The site on this cupin domain-containing protein from Actinomycetes poses a mixed chemical problem. Its strands and loops present many acidic side chains, interspersed with arginines and small nonpolar patches. A binder has to cover the nonpolar surface while finding partners for the charged and polar groups that it shields from water.

Target sequence: MPSKDLRASIVQAGDVELSHEPIGEDQRADGQEPATTGYAELGTLGNAEVGIWEMSAGAMRDIESDEYFAVLSGLATVQILEADGFGAQELRLVPGSIARLHAGMRTQWTVTETLRKFYFTL

Starting design, a helical minibinder of 90 residues: NEENLEPLSLFVLYRSHLASAKSPEERREAREMFRRVLLGPRGDEAMRAFSRIVRELAAQGASDEEIGRALRREAERVLEQNAREAAAAQ

Predicted starting complex, target first:
């Protein structure tokens, strides 16, 4: 049954305040001050988590999920390592980039200007 | 025996890990745990162990959810061992 509790919403993505934490030790490059990340979950759509994520300038290793994202601001590259059945790739991220990452990709992020993205992650 | 088998792909293992998660929060926790294990000091060993678990339980007819729970237990064990060894090295 429809309900008046189901309300439309709107978010100004650049205005979402994110609390940052340092990346984990397993994600860090040796001998460097860690980058920080933050996120805010906006909600779900079907099984997908939808939200805003941000990373400060710096480097990070990661293992990816199935995800689409759109870059809202910042500059970065994402290197996808040739491993585990995936071929090597490099994605150069600028505002307006829309990217698809697949579950299990090993990546290295290099952020040169704080990167904020809108994401859909399964 | 495990030395002779190729690990399953990370795509397969990742999805198997998520099979028991029922909420966005549980999925996020599972993703984080998987990442910490595979990027940690026992990552290669864990790939082999996860692959063995998936193969054995699938051969026994276990459900995807049962397999996912078993993988979560193994990931927890690995992280606990990593923590114990880190503490002992101080």
């Amino acid at each position: 049954m429809p309900s008046k509790d189901l309300r439309a919403s709107i978010v100004q993505a650049g205005d979402v305040e994110l609390s940052h934490e340092p990346i984990g030790e397993d994600q860090r490059a040796d001998g460097q001050e860690p980058a920080t990340t933050g996120y805010a979950e906006l909600g779900t759509l079907g099984n997908a988590e939808v939200g805003i994520w941000e990373m400060s300038a710096g480097a990070m290793r990661d293992i990816e999920s199935d995800e689409y994202f759109a870059v809202l601001s910042g500059l970065a590259t994402v290197q996808i390592l040739e491993a585990d059945g995936f071929g090597a790739q490099e994605l150069r991220l600028v505002p307006g980039s829309i990217a698809r990452l697949h579950a299990g990709m090993r990546t290295q992020w290099t952020v040169t200007e704080t990167l904020r993205k809108f994401y859909f992650t399964l | 025996n495990e030395e002779n088998l190729e690990p399953l792909s990370l795509f397969v293992l990742y999805r198997s890990h998520l099979a028991s998660a029922k909420s966005p929060e549980e999925r996020r926790e599972a993703r984080e745990m998987f990442r910490r294990v595979l990027l940690g000091p026992r990552g290669d060993e864990a790939m082999r162990a996860f692959s063995r678990i998936v193969r054995e339980l699938a051969a026994q007819g276990a459900s995807d959810e049962e397999i996912g729970r078993a993988l979560r237990r193994e990931a927890e064990r690995v992280l606990e061992q990593n923590a114990r060894e880190a503490a002992a090295a101080q």

All structures and binding outcomes described here are computed predictions, and none comes from an experiment. Each mutant is made from the working design, the best so far, and compared with it.

## Mutant 1: Arg36Glu/Leu38Ala

Both substitutions lie in binder helix 2, where Arg36 grazes target Asp26 and Leu38 rests against target Ile63. The mutant scores below the starting design and is set aside. The model cannot place it reliably. Alanine may be too short to cover Ile63, or glutamate may repel Asp26, but this mutant alone cannot separate the two effects.

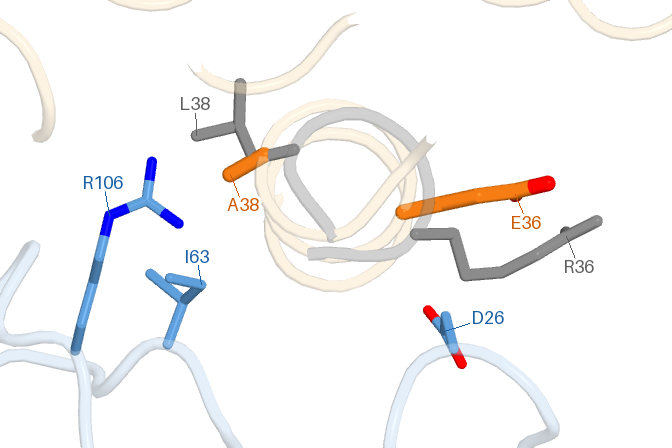
Leu38Ala and Arg36Glu near target Asp26, Ile63 and Arg106, with old side chains in gray, new ones in orange and target residues in blue. Dashes in these pictures mark polar contacts in a single prediction; the text goes by what most predictions agree on, which may be fewer bonds.

## Mutant 2: Leu39Asp

Leu39, in helix 2, lies against target Asp26, Arg61 and Ile63, and its backbone hydrogen-bonds to Arg61. Predicted binding is greatly reduced, and leucine stays. No dependable binding mode emerges, probably because aspartate removes nonpolar cover from Ile63 and brings a negative charge beside Asp26.

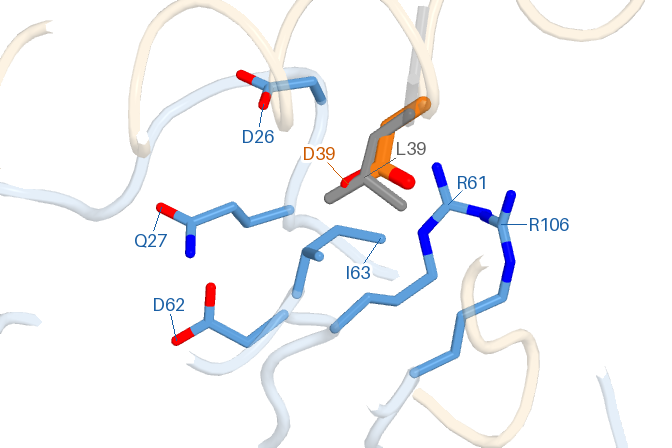
Leu39Asp laid onto the earlier pose, among target Asp26, Arg61, Asp62 and Ile63.

## Mutant 3: Arg36Gly

This substitution removes a helix 2 side chain that only brushes target Asp26. The mutant scores about level with the working design and is not retained. Gly36 hydrogen-bonds to Asp26 through its backbone, while other contacts are gained and lost elsewhere. The arginine side chain appears to contribute little.

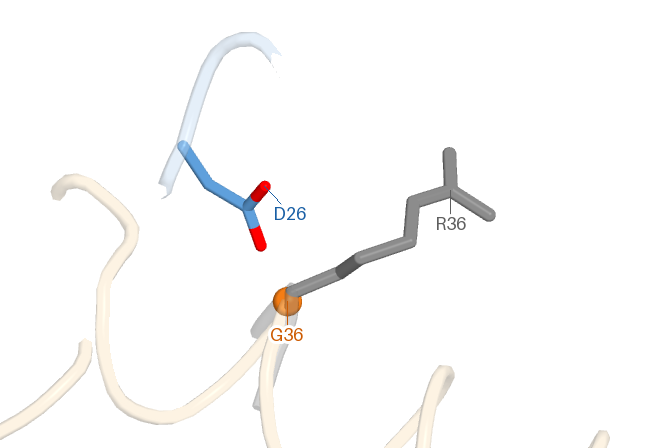
Arg36Gly beside target Asp26.

## Mutant 4: Arg27His/Arg31Asp/Leu38Gly

In helix 2, Arg27 lightly touches target Asn47 and Leu122, and Leu38 covers target Ile63. Binder Arg31 forms a salt bridge with target Glu49, contacts Thr121 and hydrogen-bonds to the Leu122 backbone. By the model, the mutant is far less likely to bind, and it is dropped. Its position on the target is uncertain. Charge reversal near Glu49 and a helix-loosening glycine over Ile63 are both plausible causes.

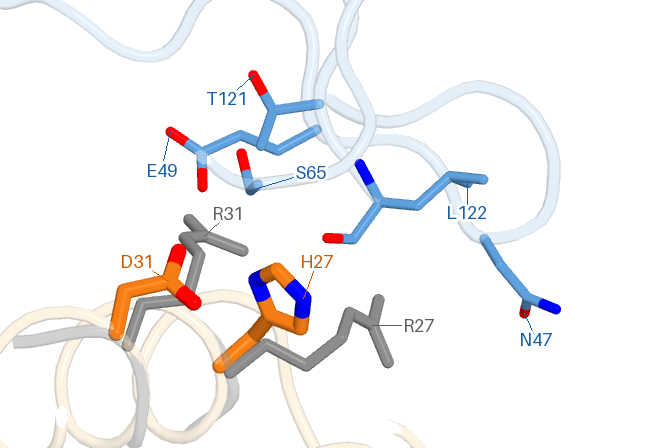
Arg31Asp and Arg27His laid onto the earlier pose, near target Asn47, Glu49, Thr121 and Leu122.

## Mutant 5: Phe11Tyr

Phe11, in helix 1, contacts target Ala103, and the substitution adds a hydroxyl to its ring. The change is predicted to improve binding, and the mutant becomes the working design. Tyr11 itself holds no stable contact, but the binder shifts. Its Asp44 and the backbone of its Leu38 engage target Arg106, and its Met47 reaches target Asp84, while helix 1 loses some packing. The benefit may come indirectly from this repositioning.

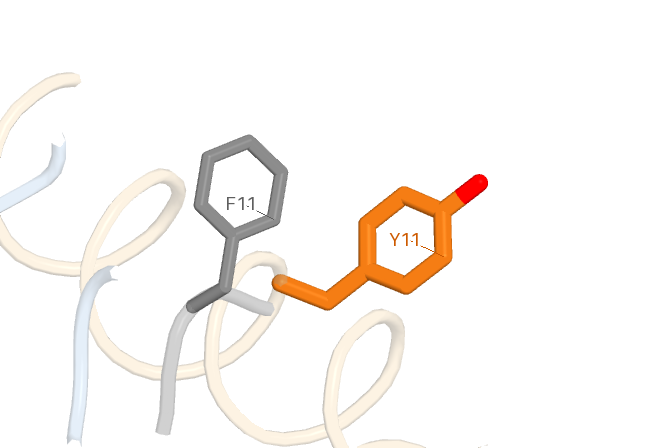
Phe11Tyr, with the old binder laid onto the new pose and no target residue near enough to draw.

## Mutant 6: Leu5Arg/Ser9Val/Leu13Arg

In the binder's opening loop, Leu5 skims target Asp84 and Gly85, and Ser9 contacts target Phe86. Leu13, in helix 1, meets target Ala103. Predicted binding is essentially unchanged, so the working design stands. None of the new residues settles against the target, which suggests that these peripheral contacts are dispensable.

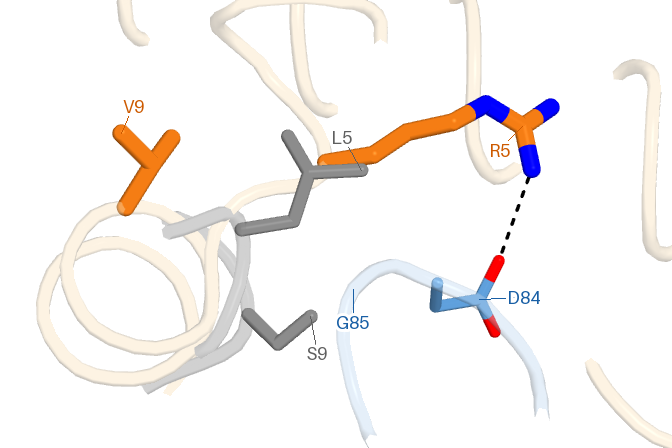
Ser9Val and Leu5Arg with target Asp84 and Gly85, the old binder laid onto the new pose.

## Mutant 7: Arg35Gln/Leu38Gln

Arg35, in helix 2, pairs with target Asp26 and lies against Gln27 and Ile63. Binder Leu38 also contacts Ile63, with its backbone bonded to target Arg106. The mutant scores far below the working design and is discarded. The model finds no reliable arrangement for it. Glutamine offers neither a charge for Asp26 nor a strongly nonpolar surface for Ile63, and either loss could matter.

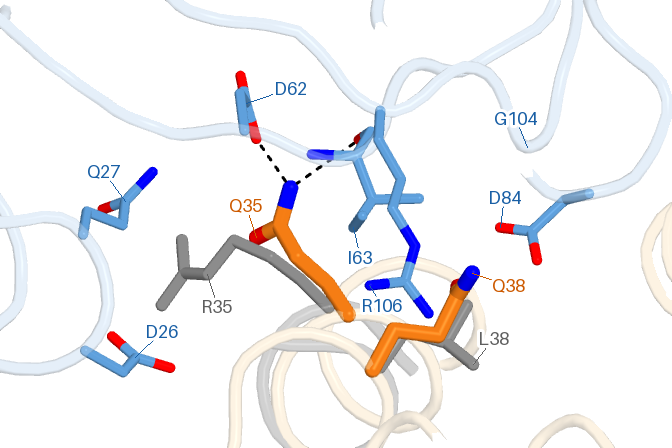
Arg35Gln and Leu38Gln near target Asp26, Gln27, Ile63 and Arg106.

## Mutant 8: Tyr14Leu/Arg31His

Tyr14, in helix 1, has no persistent target contact at this stage. Arg31, in helix 2, pairs with target Glu49 and bonds to the Leu122 backbone. Predicted binding is improved, and both substitutions are carried forward.

The binder shifts again. Leu14 meets target Ala103, while His31 hydrogen-bonds to the target Ile63 backbone and touches Glu64. Binder Tyr11 also reaches Ala103, and binder Arg27 bonds to the target Asn47 backbone. The contacts gained in mutant 5 disappear. The smaller side chains may let both helices seat better, although neither substitution can be credited alone.

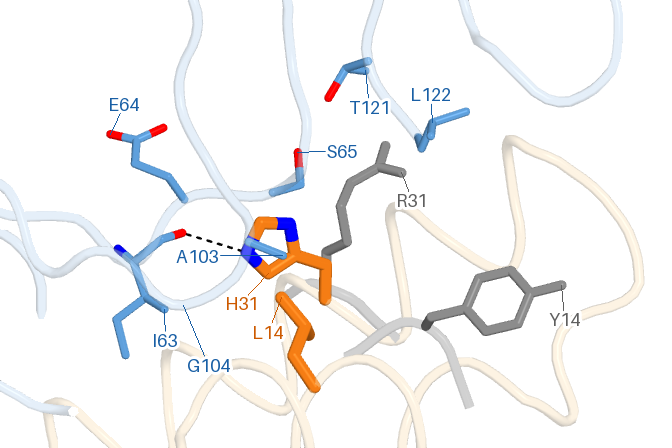
Arg31His and Tyr14Leu with target Ile63, Glu64, Ala103 and Leu122.

## Mutant 9: Arg27Ser/Leu38Glu/Leu39Arg

Along helix 2, Arg27 engages target Asn47 and Leu122, Leu38 covers target Ile63, and Leu39 fits against target Asp26 and Arg61 through Ile63. Together the substitutions are predicted to impair binding severely, and none is kept. The complex is too uncertain to assign contacts. Charged groups probably suit the Ile63 patch poorly, and serine lacks the reach of arginine.

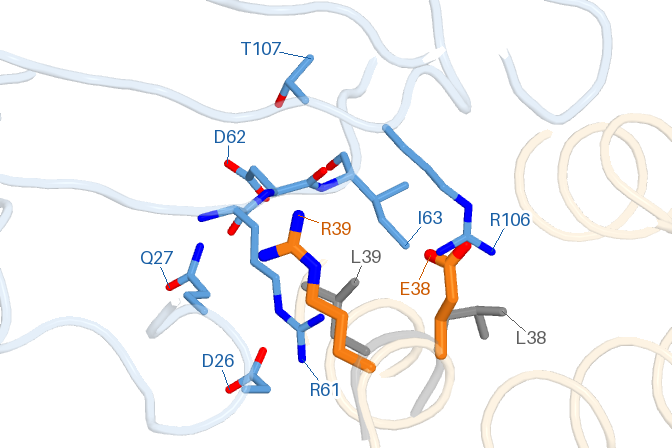
Leu39Arg and Leu38Glu laid onto the earlier pose, near target Asp26, Arg61, Ile63 and Arg106.

## Mutant 10: Leu38Met

Leu38, the helix 2 residue resting on target Ile63, here changes alone. The mutant scores above the working design and replaces it. Met38 keeps the Ile63 contact, while binder Arg35 leaves Ile63 and gains a salt bridge with target Asp62. Methionine is nonpolar but unbranched, so it may adapt more easily to this surface.

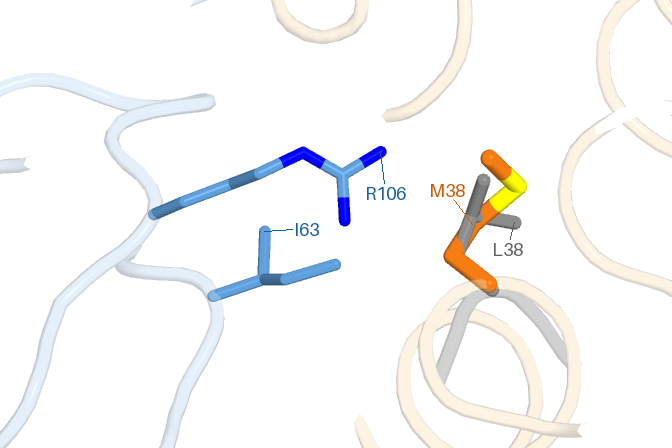
Leu38Met beside target Ile63 and Arg106.

## Mutant 11: Arg27Phe

Arg27, in helix 2, hydrogen-bonds to the target Asn47 backbone and lies along Leu122. The model rates the mutant much less likely to bind, so arginine remains. Phe27 makes no lasting contact with the target. Its ring cannot donate a hydrogen bond and evidently does not replace the packing either.

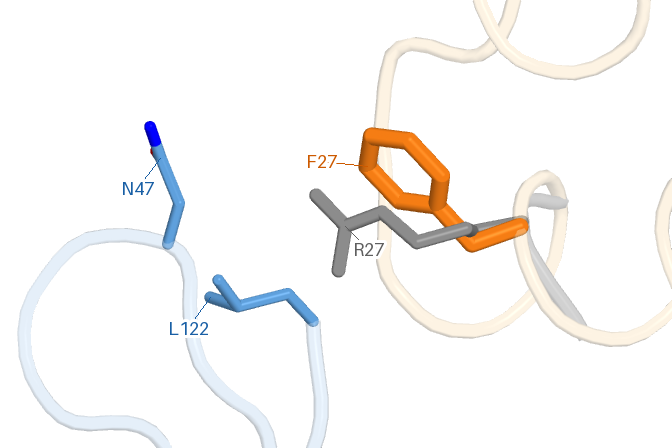
Arg27Phe near target Asn47 and Leu122.

## Mutant 12: Arg28Trp

Arg28, in helix 2, forms a salt bridge with target Glu49 and both leans on and hydrogen-bonds to target Tyr39. Predicted binding is sharply reduced, and the mutant is rejected. No well-defined complex results. Tryptophan removes the charge that complements Glu49, and its bulk may also fit poorly.

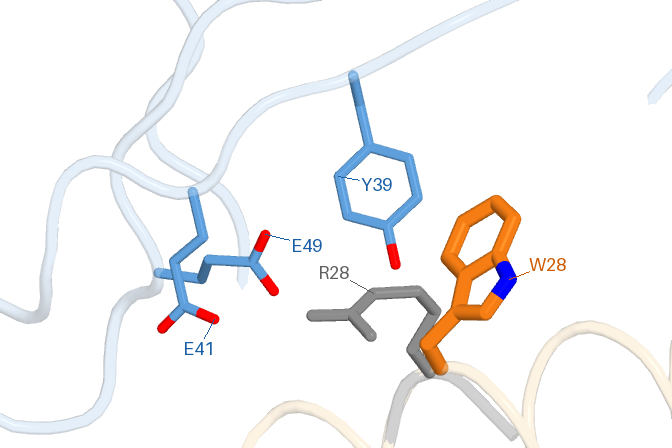
Arg28Trp laid onto the earlier pose, with target Tyr39, Glu41 and Glu49.

## Mutant 13: Tyr11Leu/Leu39His/Met47Arg

Tyr11 in helix 1 touches target Ala103, Leu39 in helix 2 contacts target Asp26 and Arg61 through Ile63, and Met47 in helix 3 grazes target Asp84. The mutant scores about the same as the working design, which is kept. Leu11 meets target Phe86, and Arg47 pairs with Asp84. His39 preserves the leucine's contacts and adds hydrogen bonds to Asp26. These gains may be offset elsewhere, since binder Arg27 loses its bond to target Asn47 and binder Arg35 parts from target Asp62.

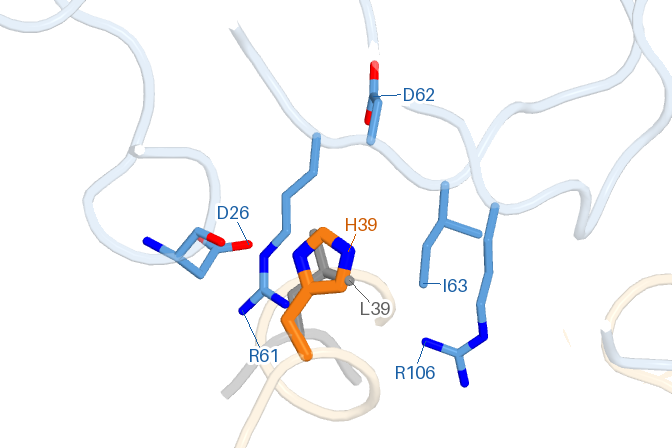
Leu39His among target Asp26, Arg61, Asp62 and Ile63.

## Mutant 14: Arg27Trp

Tryptophan replaces the helix 2 arginine that bonds to the target Asn47 backbone and contacts Leu122. This mutant scores far below the working design and is not adopted. Like phenylalanine, Trp27 finds no stable partner. Since tryptophan can donate a hydrogen bond, the position seems to depend on the reach, flexibility or charge of arginine.

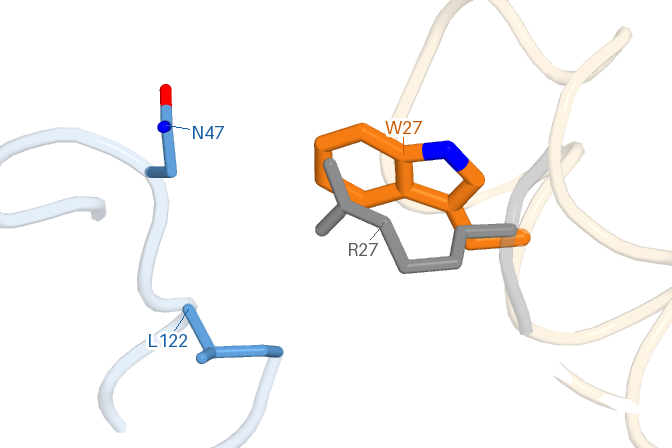
Arg27Trp near target Asn47 and Leu122.

## Mutant 15: Arg28Asn

A short, neutral amide replaces the helix 2 arginine that engages target Tyr39 and Glu49. The substitution is predicted to impair binding greatly, and Arg28 is retained. Asn28 hydrogen-bonds to Glu49 but misses Tyr39, and binder Arg35 loses its salt bridge with target Asp26. With both a small and a large replacement disfavored, the likely requirement is a long, positively charged side chain.

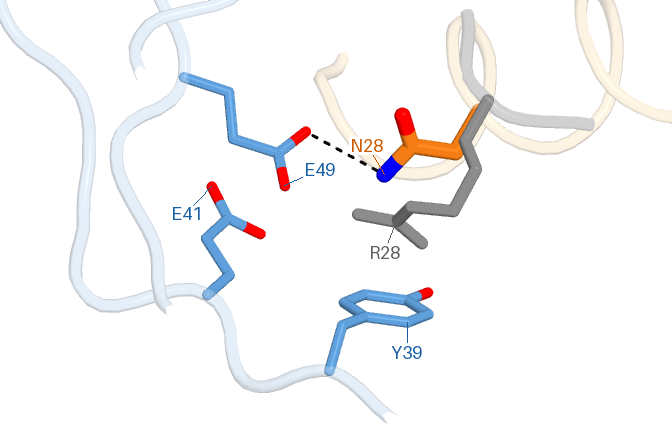
Arg28Asn with target Tyr39, Glu41 and Glu49.

## Mutant 16: His17Met/Pro24Val/Met47His

His17 in helix 1 has no regular target partner, Pro24 in helix 2 touches target Thr44, and Met47 in helix 3 just reaches target Asp84. By the model, the mutant is more likely to bind, and it becomes the working design. Val24 contacts target Glu49, whereas Met17 and His47 stay as detached as their predecessors. Binder Arg15 gains a salt bridge with target Asp66 and binder Arg27 a bond to the target Thr121 backbone, although binder Arg35 no longer pairs with target Asp62. These new contacts may explain the gain, but no substitution is isolated.

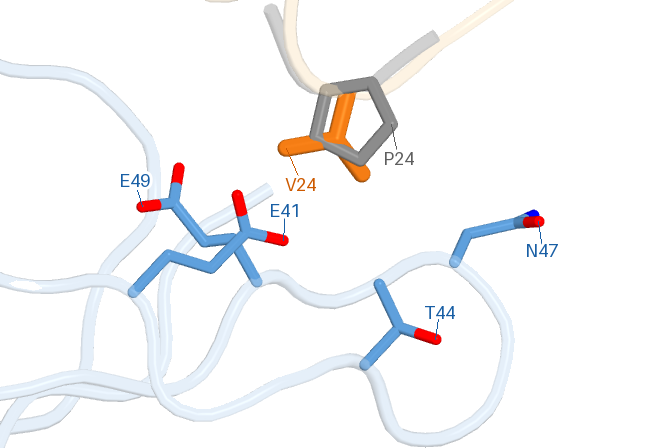
Pro24Val near target Glu41, Thr44, Asn47 and Glu49.

## Mutant 17: Leu10Arg

Leu10, in helix 1, nestles among target Ile63, Asp84, Gly104 and Arg106. Predicted binding is reduced, and leucine is kept. Arg10 forms a salt bridge with Asp84, but it loses Ile63 and sits close to the positive charge of Arg106. Binder Arg35 also loses its pairing with target Asp26. These costs probably outweigh the new attraction.

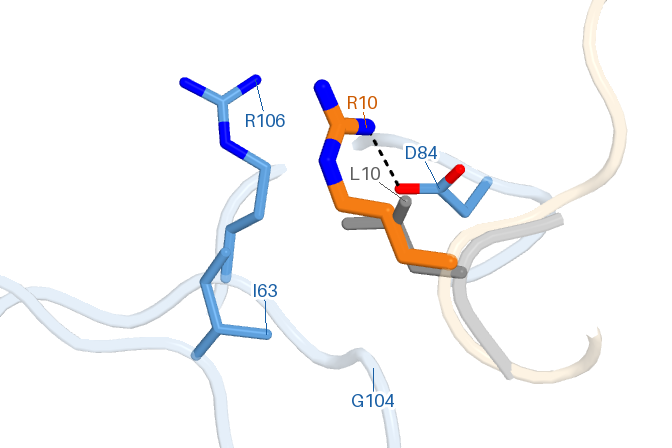
Leu10Arg among target Ile63, Asp84, Gly104 and Arg106.

## Mutant 18: Arg36Glu

Arg36, in helix 2, now rests against target Asp26, and the substitution reverses its charge. Predicted binding is about unchanged, and the working design stays. Glu36 still contacts Asp26, so charge here seems to matter little. This points to Leu38Ala as the likelier cause of the loss in mutant 1, although the surrounding design differs.

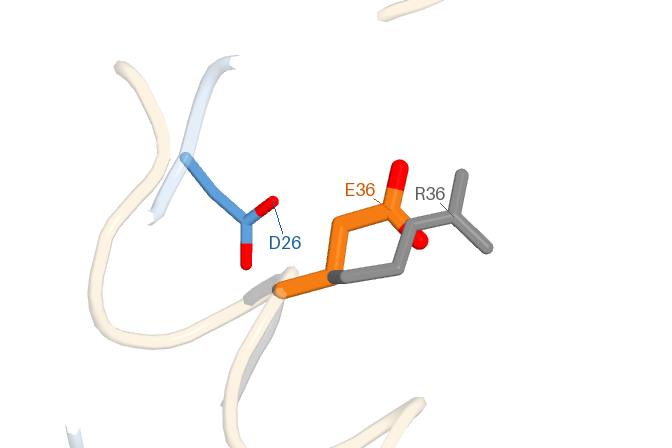
Arg36Glu beside target Asp26.

## The final design

The best design overall is mutant 16, which carries Phe11Tyr/Tyr14Leu/His17Met/Pro24Val/Arg31His/Leu38Met/Met47His relative to the start. It scores far above the starting design, and its interface is predicted with confidence.

Final sequence: NEENLEPLSLYVLLRSMLASAKSVEERREAHEMFRRVMLGPRGDEAHRAFSRIVRELAAQGASDEEIGRALRREAERVLEQNAREAAAAQ

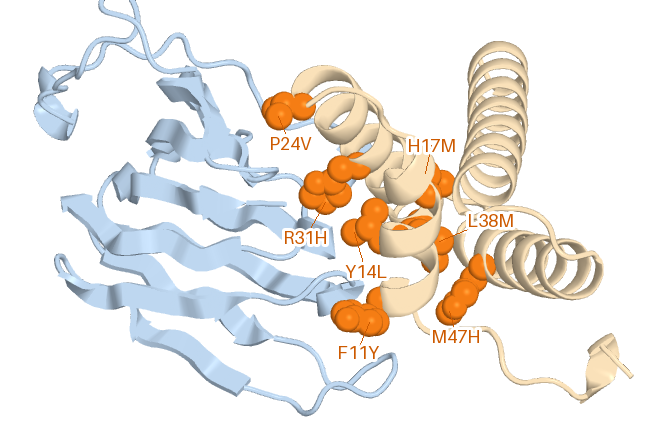
The final complex, with the target in pale blue, the binder in pale orange and side chains that differ from the start as orange spheres.

## What the target favors

The predictions favor a binder whose helix 2 combines long, positive side chains with nonpolar cover. Arginine is preferred at position 28, facing target Tyr39, Glu49 and Tyr119, and at position 27, reaching the target backbone at Asn47 and Thr121. Binder Arg35, opposite target Asp26, and His31, at the target Ile63 backbone, also appear useful, although their evidence comes from combined substitutions.

Target Ile63 is the nonpolar center, covered by binder Leu10, Phe34, Met38 and Leu39. Methionine is favored over leucine at 38, and position 39 suits leucine, with histidine tolerated in one combination. On helix 1, Tyr11 and Leu14 cover target Ala103, while Arg15 pairs with target Asp66. Binder position 36 accepts quite different residues, and positions 5, 9 and 13 tolerate a joint change.

The predictions argue against aromatic rings at binder positions 27 and 28, a short neutral side chain at 28, aspartate at 39 and arginine at 10. Small or polar residues at 38 and aspartate at 31 are also suspect, though tested only alongside other changes. Despite the acidity of the site, positive charge is favored where it meets a carboxylate or backbone oxygen without uncovering target Ile63 or crowding target Arg106.